Nanobody design against a MoaD/ThiS family protein

The nanobody covers a patch of beta strands and an adjoining acidic loop on its target, a MoaD/ThiS family protein from Pseudomonadota. All structures and binding effects described here are model predictions, not experimental findings.

Target sequence: MLNVKVATRLREIYEIPPGAYKVEADTVDSVIAKLDADFPGIRGDVLLQEGGVRPDVVIYLDGEPLAATETARSVAGVSTMRIVQAMAGG

Starting nanobody: QVQLQESGGGLVQPGGSLRLSCAASGSDFSIDFFGWYRQPPGKQREWVATILDNGRAYYADSVKGRFAISRDNAKNTVYLQMNDLKPEDTAVYYCNAVYDDDFSWGQGTQVTVSS

The predicted pose of the binder on its target:
């Protein structure tokens, strides 16, 4: 069971309840797909259409940031994924 | 929320060293982890290192063995010791802090490695 913490702005936009979203999935891509199934549209705010993490987003797996191209990476053994937005202006 | 201020950047020759600091301030926060990122000229921001609240550290392959991240939890400060600097390390270096459901980024400090 993976805990997904979504940045506050995205939670407000998509009406995601406070706290961790719990999911069972194999890869980062499949986590985002399940999140999008429950909150349609959110994939487009996290991933590029052609794949990869958007430049204004960082995904962390237990504190280790995911390289933008590695969305097929396994989440086996990961306890917490965080989806955060990059700093303004950067 | 949490405010971050980087310091310690500058101009250094190849092979030299610098130590970056990033102090976190604000009320009612407990920082889960700090990180360092950098943005080289004309390139996208890239991850450098992360340190957890228990001291466990992760590094990008390009800096392993040369950079060391550390934190002082009493001062809410993260450090990046950069040794054996190379021209490709030239970038604006940003710290970040991740806490609760949110995050903060610093304003950045310029590191220039040039002969």
């Amino acid at each position: 069971m993976l805990n997904v913490k979504v940045a506050t702005r995205l939670r407000e936009i998509y009406e995601i309840p406070p706290g961790a979203y719990k999911v069972e999935a194999d890869t980062v891509d499949s986590v985002i797909a399940k999140l999008d199934a429950d909150f349609p549209g959110i994939r487009g705010d996290v991933l590029l259409q052609e794949g990869g993490v958007r430049p204004d987003v960082v995904i962390y797996l237990d504190g280790e940031p995911l390289a933008a191209t590695e969305t097929a990476r396994s989440v086996a053994g990961v306890s917490t994924m965080r989806i955060v937005q990059a700093m303004a202006g950067g | 929320q949490v405010q971050l201020q980087e310091s310690g950047g500058g101009l250094v020759q190849p092979g030299g060293s610098l130590r970056l600091s990033c102090a976190a301030s604000g009320s009612d926060f407990s920082i889960d982890f700090f990180g360092w990122y950098r943005q080289p000229p004309g390139k996208q921001r890239e991850w450098v290192a992360t340190i957890l609240d228990n001291g466990r550290a992760y590094y990008a392959d390009s800096v392993k063995g040369r950079f060391a991240i550390s934190r002082d939890n009493a001062k809410n400060t993260v450090y990046l010791q950069m040794n054996d600097l190379k021209p490709e390390d030239t970038a604006v270096y940003y710290c970040n802090a991740v806490y609760d459901d949110d995050f903060s980024w610093g304003q950045g400090t310029q590191v220039t490695v040039s002969s």

Residues are numbered sequentially along each chain, not by an antibody scheme. At the start, the binder's CDR1 lies against target Y60, G63 and R82, CDR2 meets the loop at G63 and E64, and CDR3 reaches strand residues Y60, R82, V84 and Q85. Each step makes replacements in the binder and is compared with the reference, the best design so far.

1. Q: Is there any binding benefit from T50S in CDR2 with D102G in CDR3?
A: Yes, a predicted benefit. Binder T50 only grazes target G63 and P65, whereas S50 rests on G63 and hydrogen bonds to its backbone. Position 102 stays marginal, moving from target T8 to V84 and Q85. The pose shifts, bringing binder W47, Y58 and F103 against target E64, D62 and V58 respectively, while binder Y37 and N96 lose hydrogen bonds to target Y60. The smaller serine may let the loop come closer, though neither replacement is tested alone. Both carry forward.

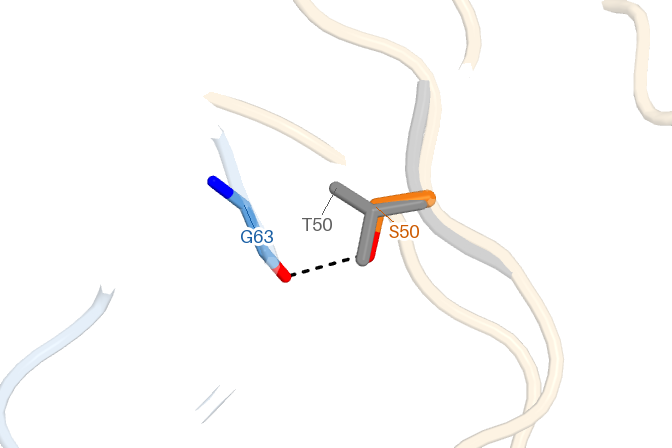
T50S beside target G63, with the old binder laid onto the new pose, the old side chain gray, the new one orange and the target blue. Only one of the repeated predictions is pictured each time, with dashes for its possible hydrogen bonds; some don't hold up in repeat predictions, and the text doesn't count them.

2. Q: What is the net effect on binding of D32G in CDR1 with S50K?
A: A large predicted loss. In the reference, D32 brushes target R82 and S50 bonds to G63, but the variant cannot be placed reliably. Lysine may be too long to fit against the loop, although D32G could contribute.

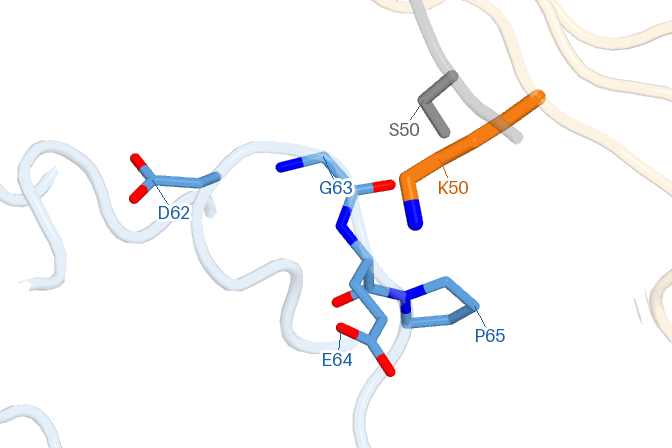
S50K with target D62, G63, E64 and P65.

3. Q: Is binding enhanced by D101Q and F103L, both in CDR3?
A: Yes, enhanced in the model. Q101 gives up the aspartate's faint contacts with target Q85 and M87. Where F103 presses on target V58, V84 and A86, L103 only skims V58, Y60 and V84. The gains lie nearby: binder Y99 makes a backbone hydrogen bond to target R82, and binder D100 makes one to T8 plus a salt bridge with R82. CDR3 seems to settle more favorably, and both replacements join the reference.

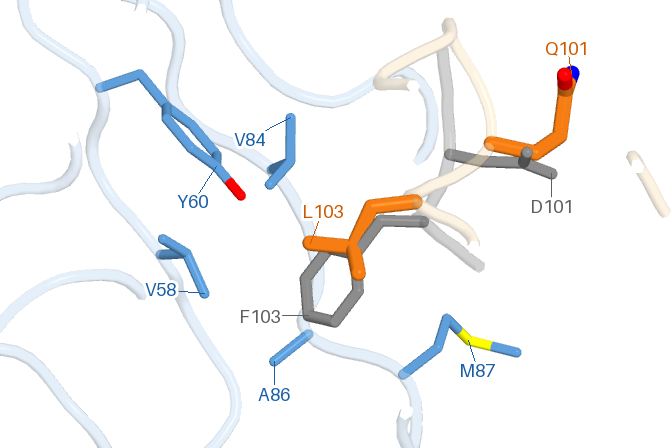
F103L and D101Q with target V58, Y60, V84, A86 and M87.

4. Q: Does any binding benefit come from S50Y with Y99R in CDR3?
A: None. The pair is a severe predicted liability. S50 and Y99 hydrogen bond to target G63 and R82 in the reference, while the variant finds no dependable binding position. Tyrosine may crowd the loop, and arginine may be repelled by R82.

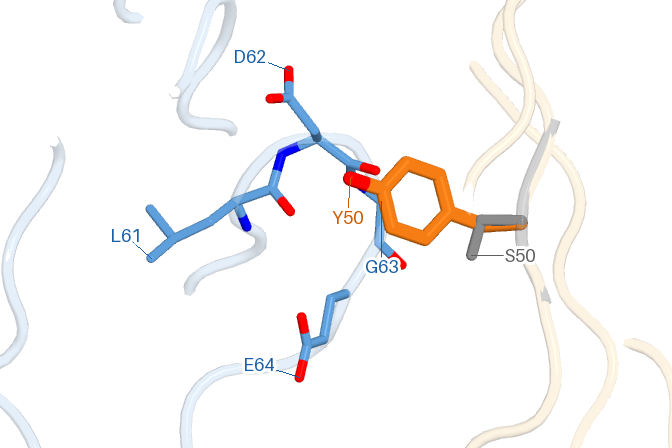
S50Y laid onto the earlier design's pose, with target L61, D62, G63 and E64.

5. Q: What is the net effect of giving the reference V98Y and L103V in CDR3?
A: A large net loss in predicted binding. Binder V98 sits on target Y60, but Y98 lies on V84 instead, and V103 only grazes Q85. Binder Y99 and D100 lose their bonds to target R82, suggesting that CDR3 is displaced.

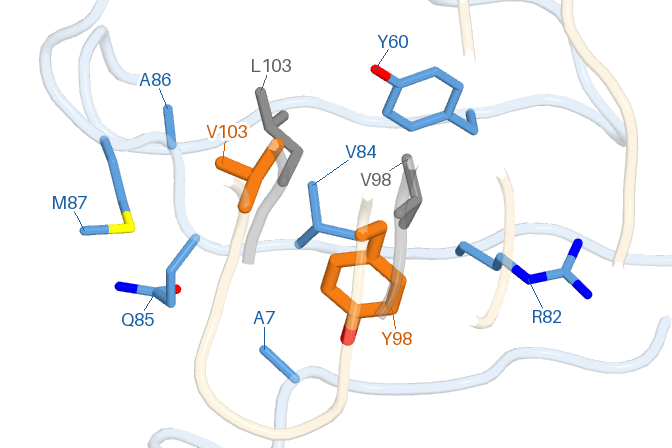
V98Y and L103V with target residues including Y60, R82, V84 and Q85.

6. Q: Is binding enhanced by Y58V in CDR2 with V98Q?
A: No, it is predicted to be greatly diminished. Binder position 58 goes from packing against target D62 to skimming the loop, and Q98 leaves target Y60 for V84. Binder Y99 and D100 again lose their bonds to R82. New contacts, binder D32 against target R82 and a salt bridge from binder R56 to D62, apparently cannot compensate.

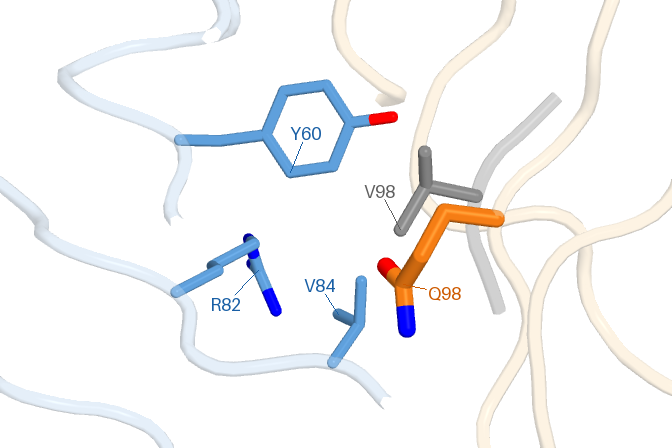
V98Q with target Y60, R82 and V84.

7. Q: Is there any binding benefit from Y58D alone?
A: None. It is a predicted liability. Aspartate hardly reaches target D62, against which the tyrosine rests. Lost packing and a negative charge beside an acidic loop probably outweigh the contacts gained by binder R56 with target D62 and binder L103 with A86.

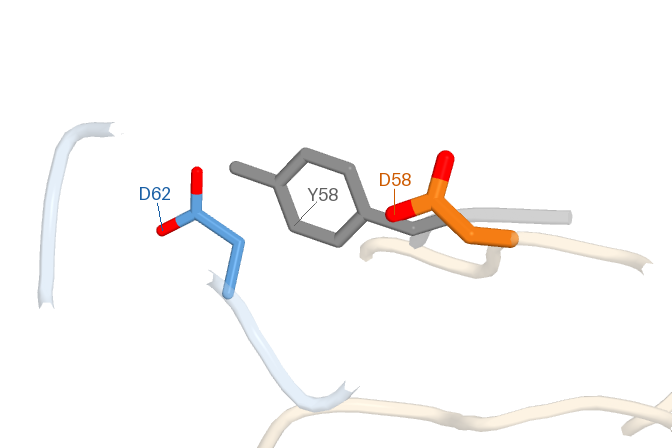
Y58D beside target D62.

8. Q: What is the net effect on binding of D100G in CDR3?
A: A computed net loss. Glycine keeps the backbone hydrogen bond to target T8 but cannot form the salt bridge with R82. Binder Y99 also loses its bond to R82, though binder Y37 gains one to target Y60. The carboxylate appears to help anchor CDR3, and glycine's flexibility may add to the cost.

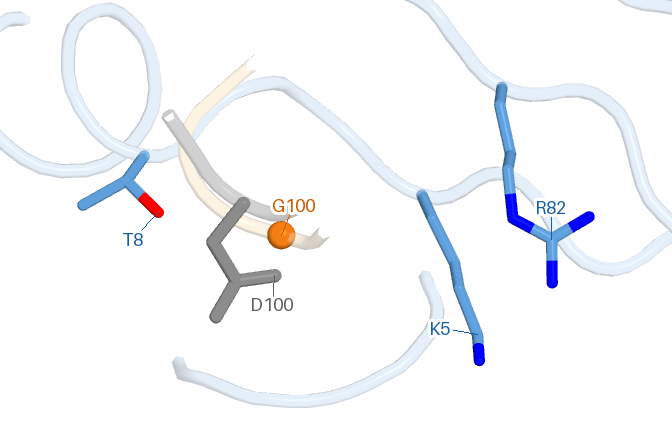
D100G with target K5, T8 and R82.

9. Q: Is binding enhanced by Y58R together with V98N?
A: No, diminished in the model. In place of the tyrosine's packing on target D62, R58 hydrogen bonds to the backbone of L61 and D62 and forms a salt bridge with E64, although it nears the like-charged target R73. Binder R56 pairs with D62, and N98 stays on target Y60, as valine does. The contacts alone do not explain the loss.

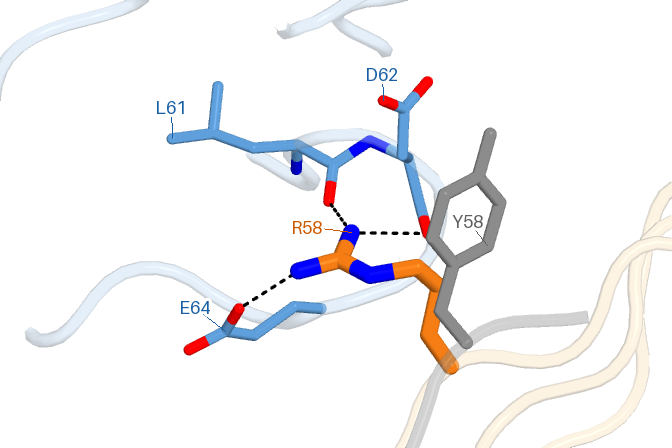
Y58R with target L61, D62 and E64.

10. Q: Does F34M in CDR1 with L103V bring any binding benefit?
A: No benefit and no harm are predicted. Neither residue at binder position 34 keeps a steady hold on the target. V103 settles on target V84, replacing leucine's light contacts with V58, Y60 and V84. The reference remains the design from step 3.

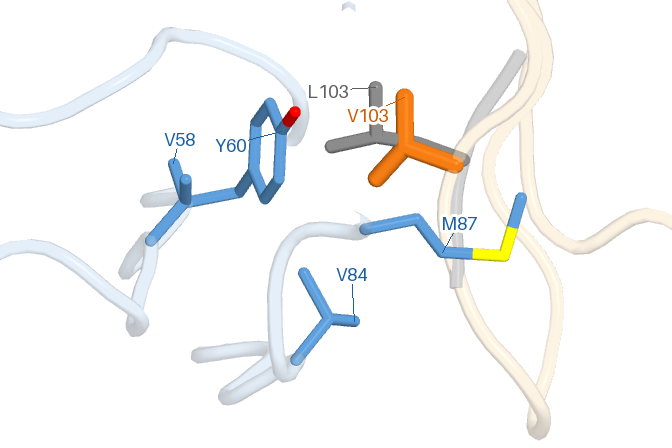
L103V with target V58, Y60, V84 and M87.

11. Q: What is the net effect when the reference receives only Y58R?
A: A net gain in predicted binding. Packing on target D62 again gives way to hydrogen bonds with the L61 and D62 backbone and a salt bridge with E64. Binder R56 pairs with D62, and binder L103 rests on target A86. A long, positive hydrogen bond donor seems to suit this acidic loop despite target R73 nearby. Step 9 differs only by V98N, which marks that replacement as the liability there, perhaps because it sets a polar amide against the Y60 ring. Y58R carries forward.

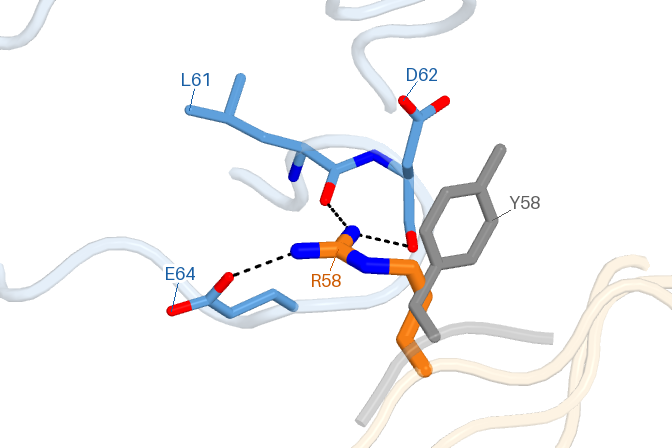
Y58R beside target L61, D62 and E64.

12. Q: Is binding enhanced by N96L in CDR3?
A: No, it is expected to be diminished. Leucine packs against target Y60, which asparagine only brushes, but binder Y99 loses its backbone bond to target R82. The added packing may come at the price of nudging CDR3 out of place.

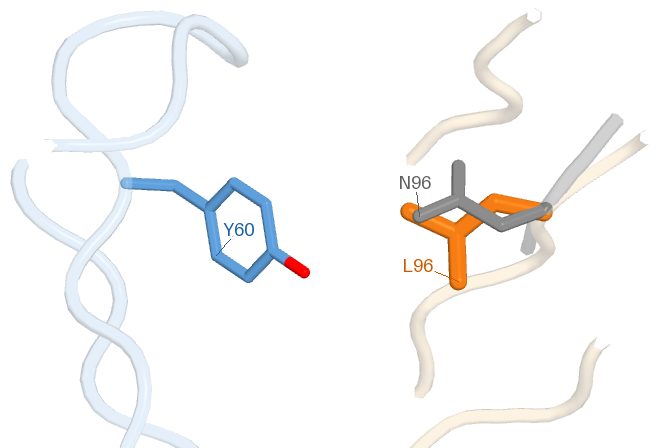
N96L beside target Y60.

13. Q: Is there any binding benefit from R58Q with L103K?
A: None. The pair is a modelled liability. Q58 loses the arginine's hydrogen bonds and salt bridge, and hardly meets target D62. K103 trades packing on target V84 and A86 for glancing contacts, bringing a charge to a largely nonpolar patch. Either could be responsible, and a new hydrogen bond from binder R56 to target S79 does not offset the loss.

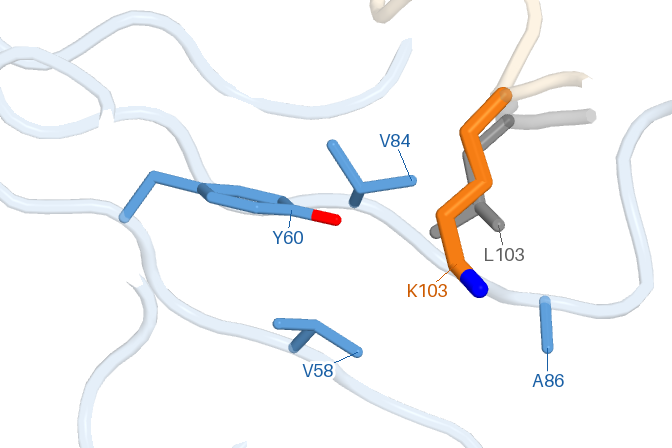
L103K with target V58, Y60, V84 and A86.

14. Q: What is the net effect on binding of L103V alone?
A: Essentially none is predicted. Valine keeps leucine's packing on target V84 but not on A86, so that contact seems dispensable. This points to V98Y as the likely cause of the loss in step 5. The reference keeps L103.

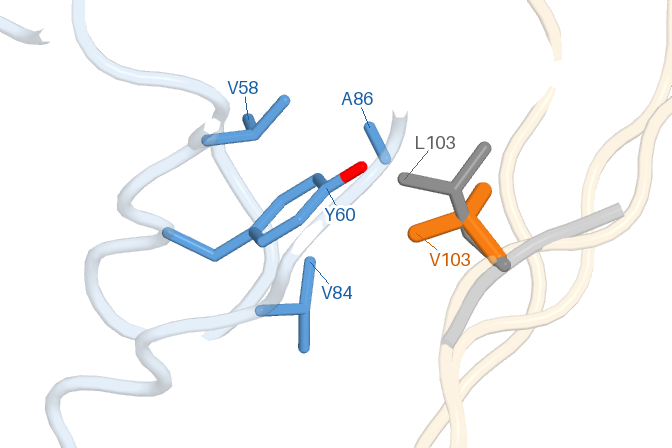
L103V with target V58, Y60, V84 and A86.

15. Q: Is binding enhanced by S50G with D100T?
A: No, predicted binding is sharply diminished. G50 loses the serine's hydrogen bond and packing at target G63, and T100 merely grazes T8 and R82, to which aspartate bonds. Binder L52 also comes off target D62. Weakening both CDR2 and CDR3 may explain the size of the loss.

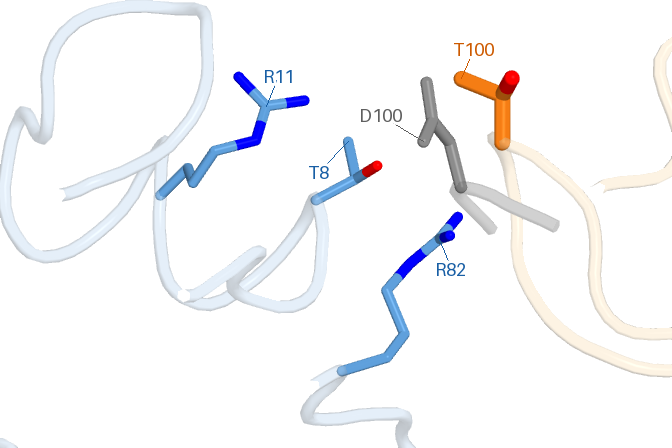
D100T with target T8, R11 and R82.

16. Q: Does F33K in CDR1 offer any binding benefit?
A: None. It is a major predicted liability. F33 lies against target Y60, G63 and R82, spanning strands and loop, and with lysine no trustworthy complex emerges. The replacement probably removes central packing while putting a positive charge near R82.

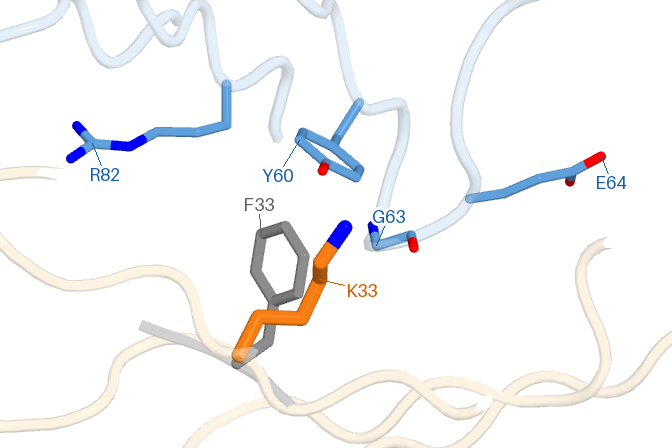
F33K laid onto the earlier design's pose, with target Y60, G63, E64 and R82.

17. Q: What is the net effect on binding of F33Y?
A: A net loss in the model. Tyrosine touches the same target Y60, G63 and R82 as phenylalanine, so the contacts give no explanation. The added hydroxyl may be costly to bury.

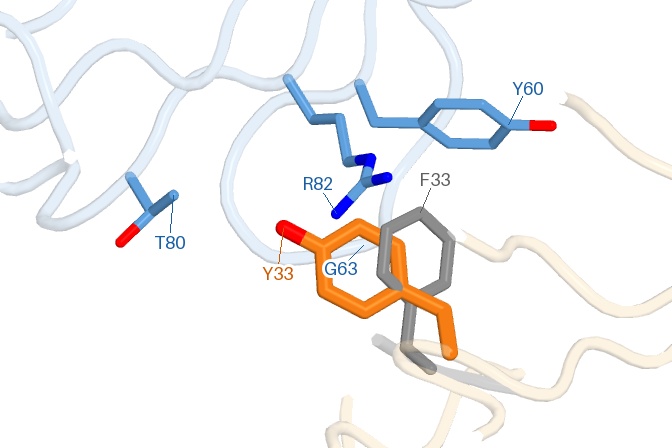
F33Y with target Y60, G63, T80 and R82.

18. Q: Is binding enhanced by R58Y with V98Y?
A: No, it is computed to be greatly diminished. Binder Y58 rests on target D62 and G63 without the arginine's polar bonds, and Y98 again moves from target Y60 to V84. Binder F33 loses its packing on G63, and binder L52 and R56 lose their hold on D62, though binder Y37 gains a hydrogen bond to Y60. Both replacements plausibly contribute.

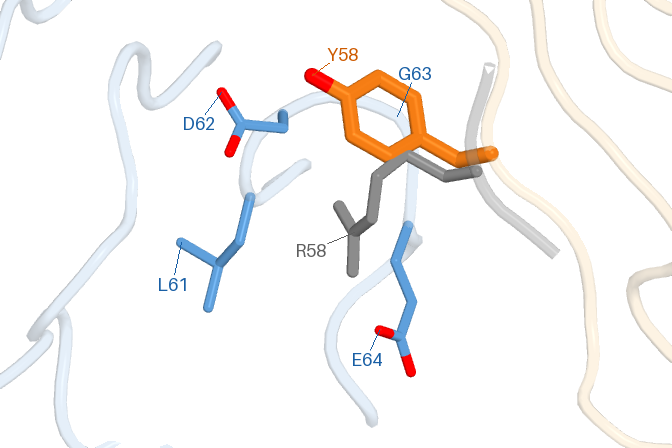
R58Y with target L61, D62, G63 and E64.

19. Q: Is there any binding benefit from F33K with S50T?
A: None. The predicted liability is large. F33 packs against target Y60, G63 and R82 and S50 bonds to G63, whereas the variant has no reliable placement. F33K does this alone in step 16, so little can be learned about threonine here.

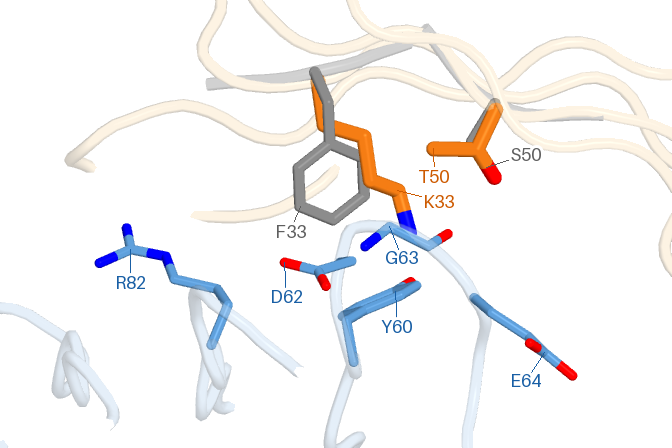
F33K and S50T laid onto the earlier design's pose, with target Y60, D62, G63, E64 and R82.

The best design overall is the reference from step 11. It carries T50S, Y58R, D101Q, D102G and F103L, and is predicted to bind far better than the start, with a confidently modelled interface.

Final nanobody: QVQLQESGGGLVQPGGSLRLSCAASGSDFSIDFFGWYRQPPGKQREWVASILDNGRARYADSVKGRFAISRDNAKNTVYLQMNDLKPEDTAVYYCNAVYDQGLSWGQGTQVTVSS

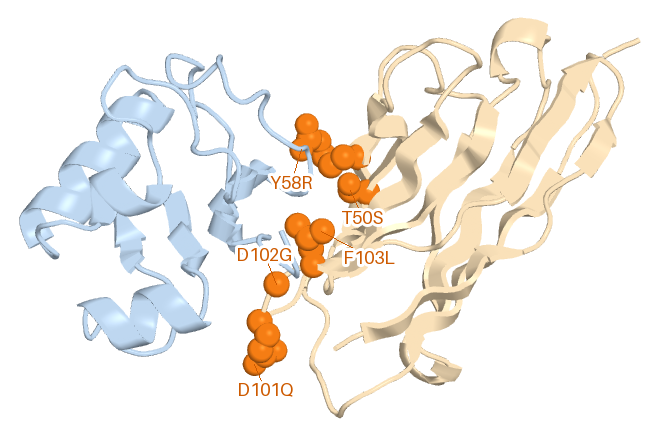
The whole final complex, with the target pale blue, the binder pale orange and side chains that differ from the start as orange spheres.

At the target's acidic loop, the predictions favor hydrogen bond donors and positive charge in CDR2. A small serine at binder position 50 meets the G63 backbone, while arginine at 58 reaches the L61 and D62 backbone and the charge of E64. Binder L52 and R56 support them at D62, and framework Y37 and W47 cover target P65.

On the strands, the predictions favor nonpolar side chains of fitting size: phenylalanine at binder position 33 against target Y60 and R82, valine at 98 on Y60, and leucine or valine at 103 on V84. They also favor aspartate at 100, which engages target R82 alongside binder D32 and the backbone bond from Y99.

The models disfavor lysine or tyrosine at binder position 33, aspartate at 58, leucine at 96, larger or polar residues at 98, and loss of the acid at 100. Bulky residues or glycine at 50 and lysine at 103 also look best avoided, though they appear only in paired replacements.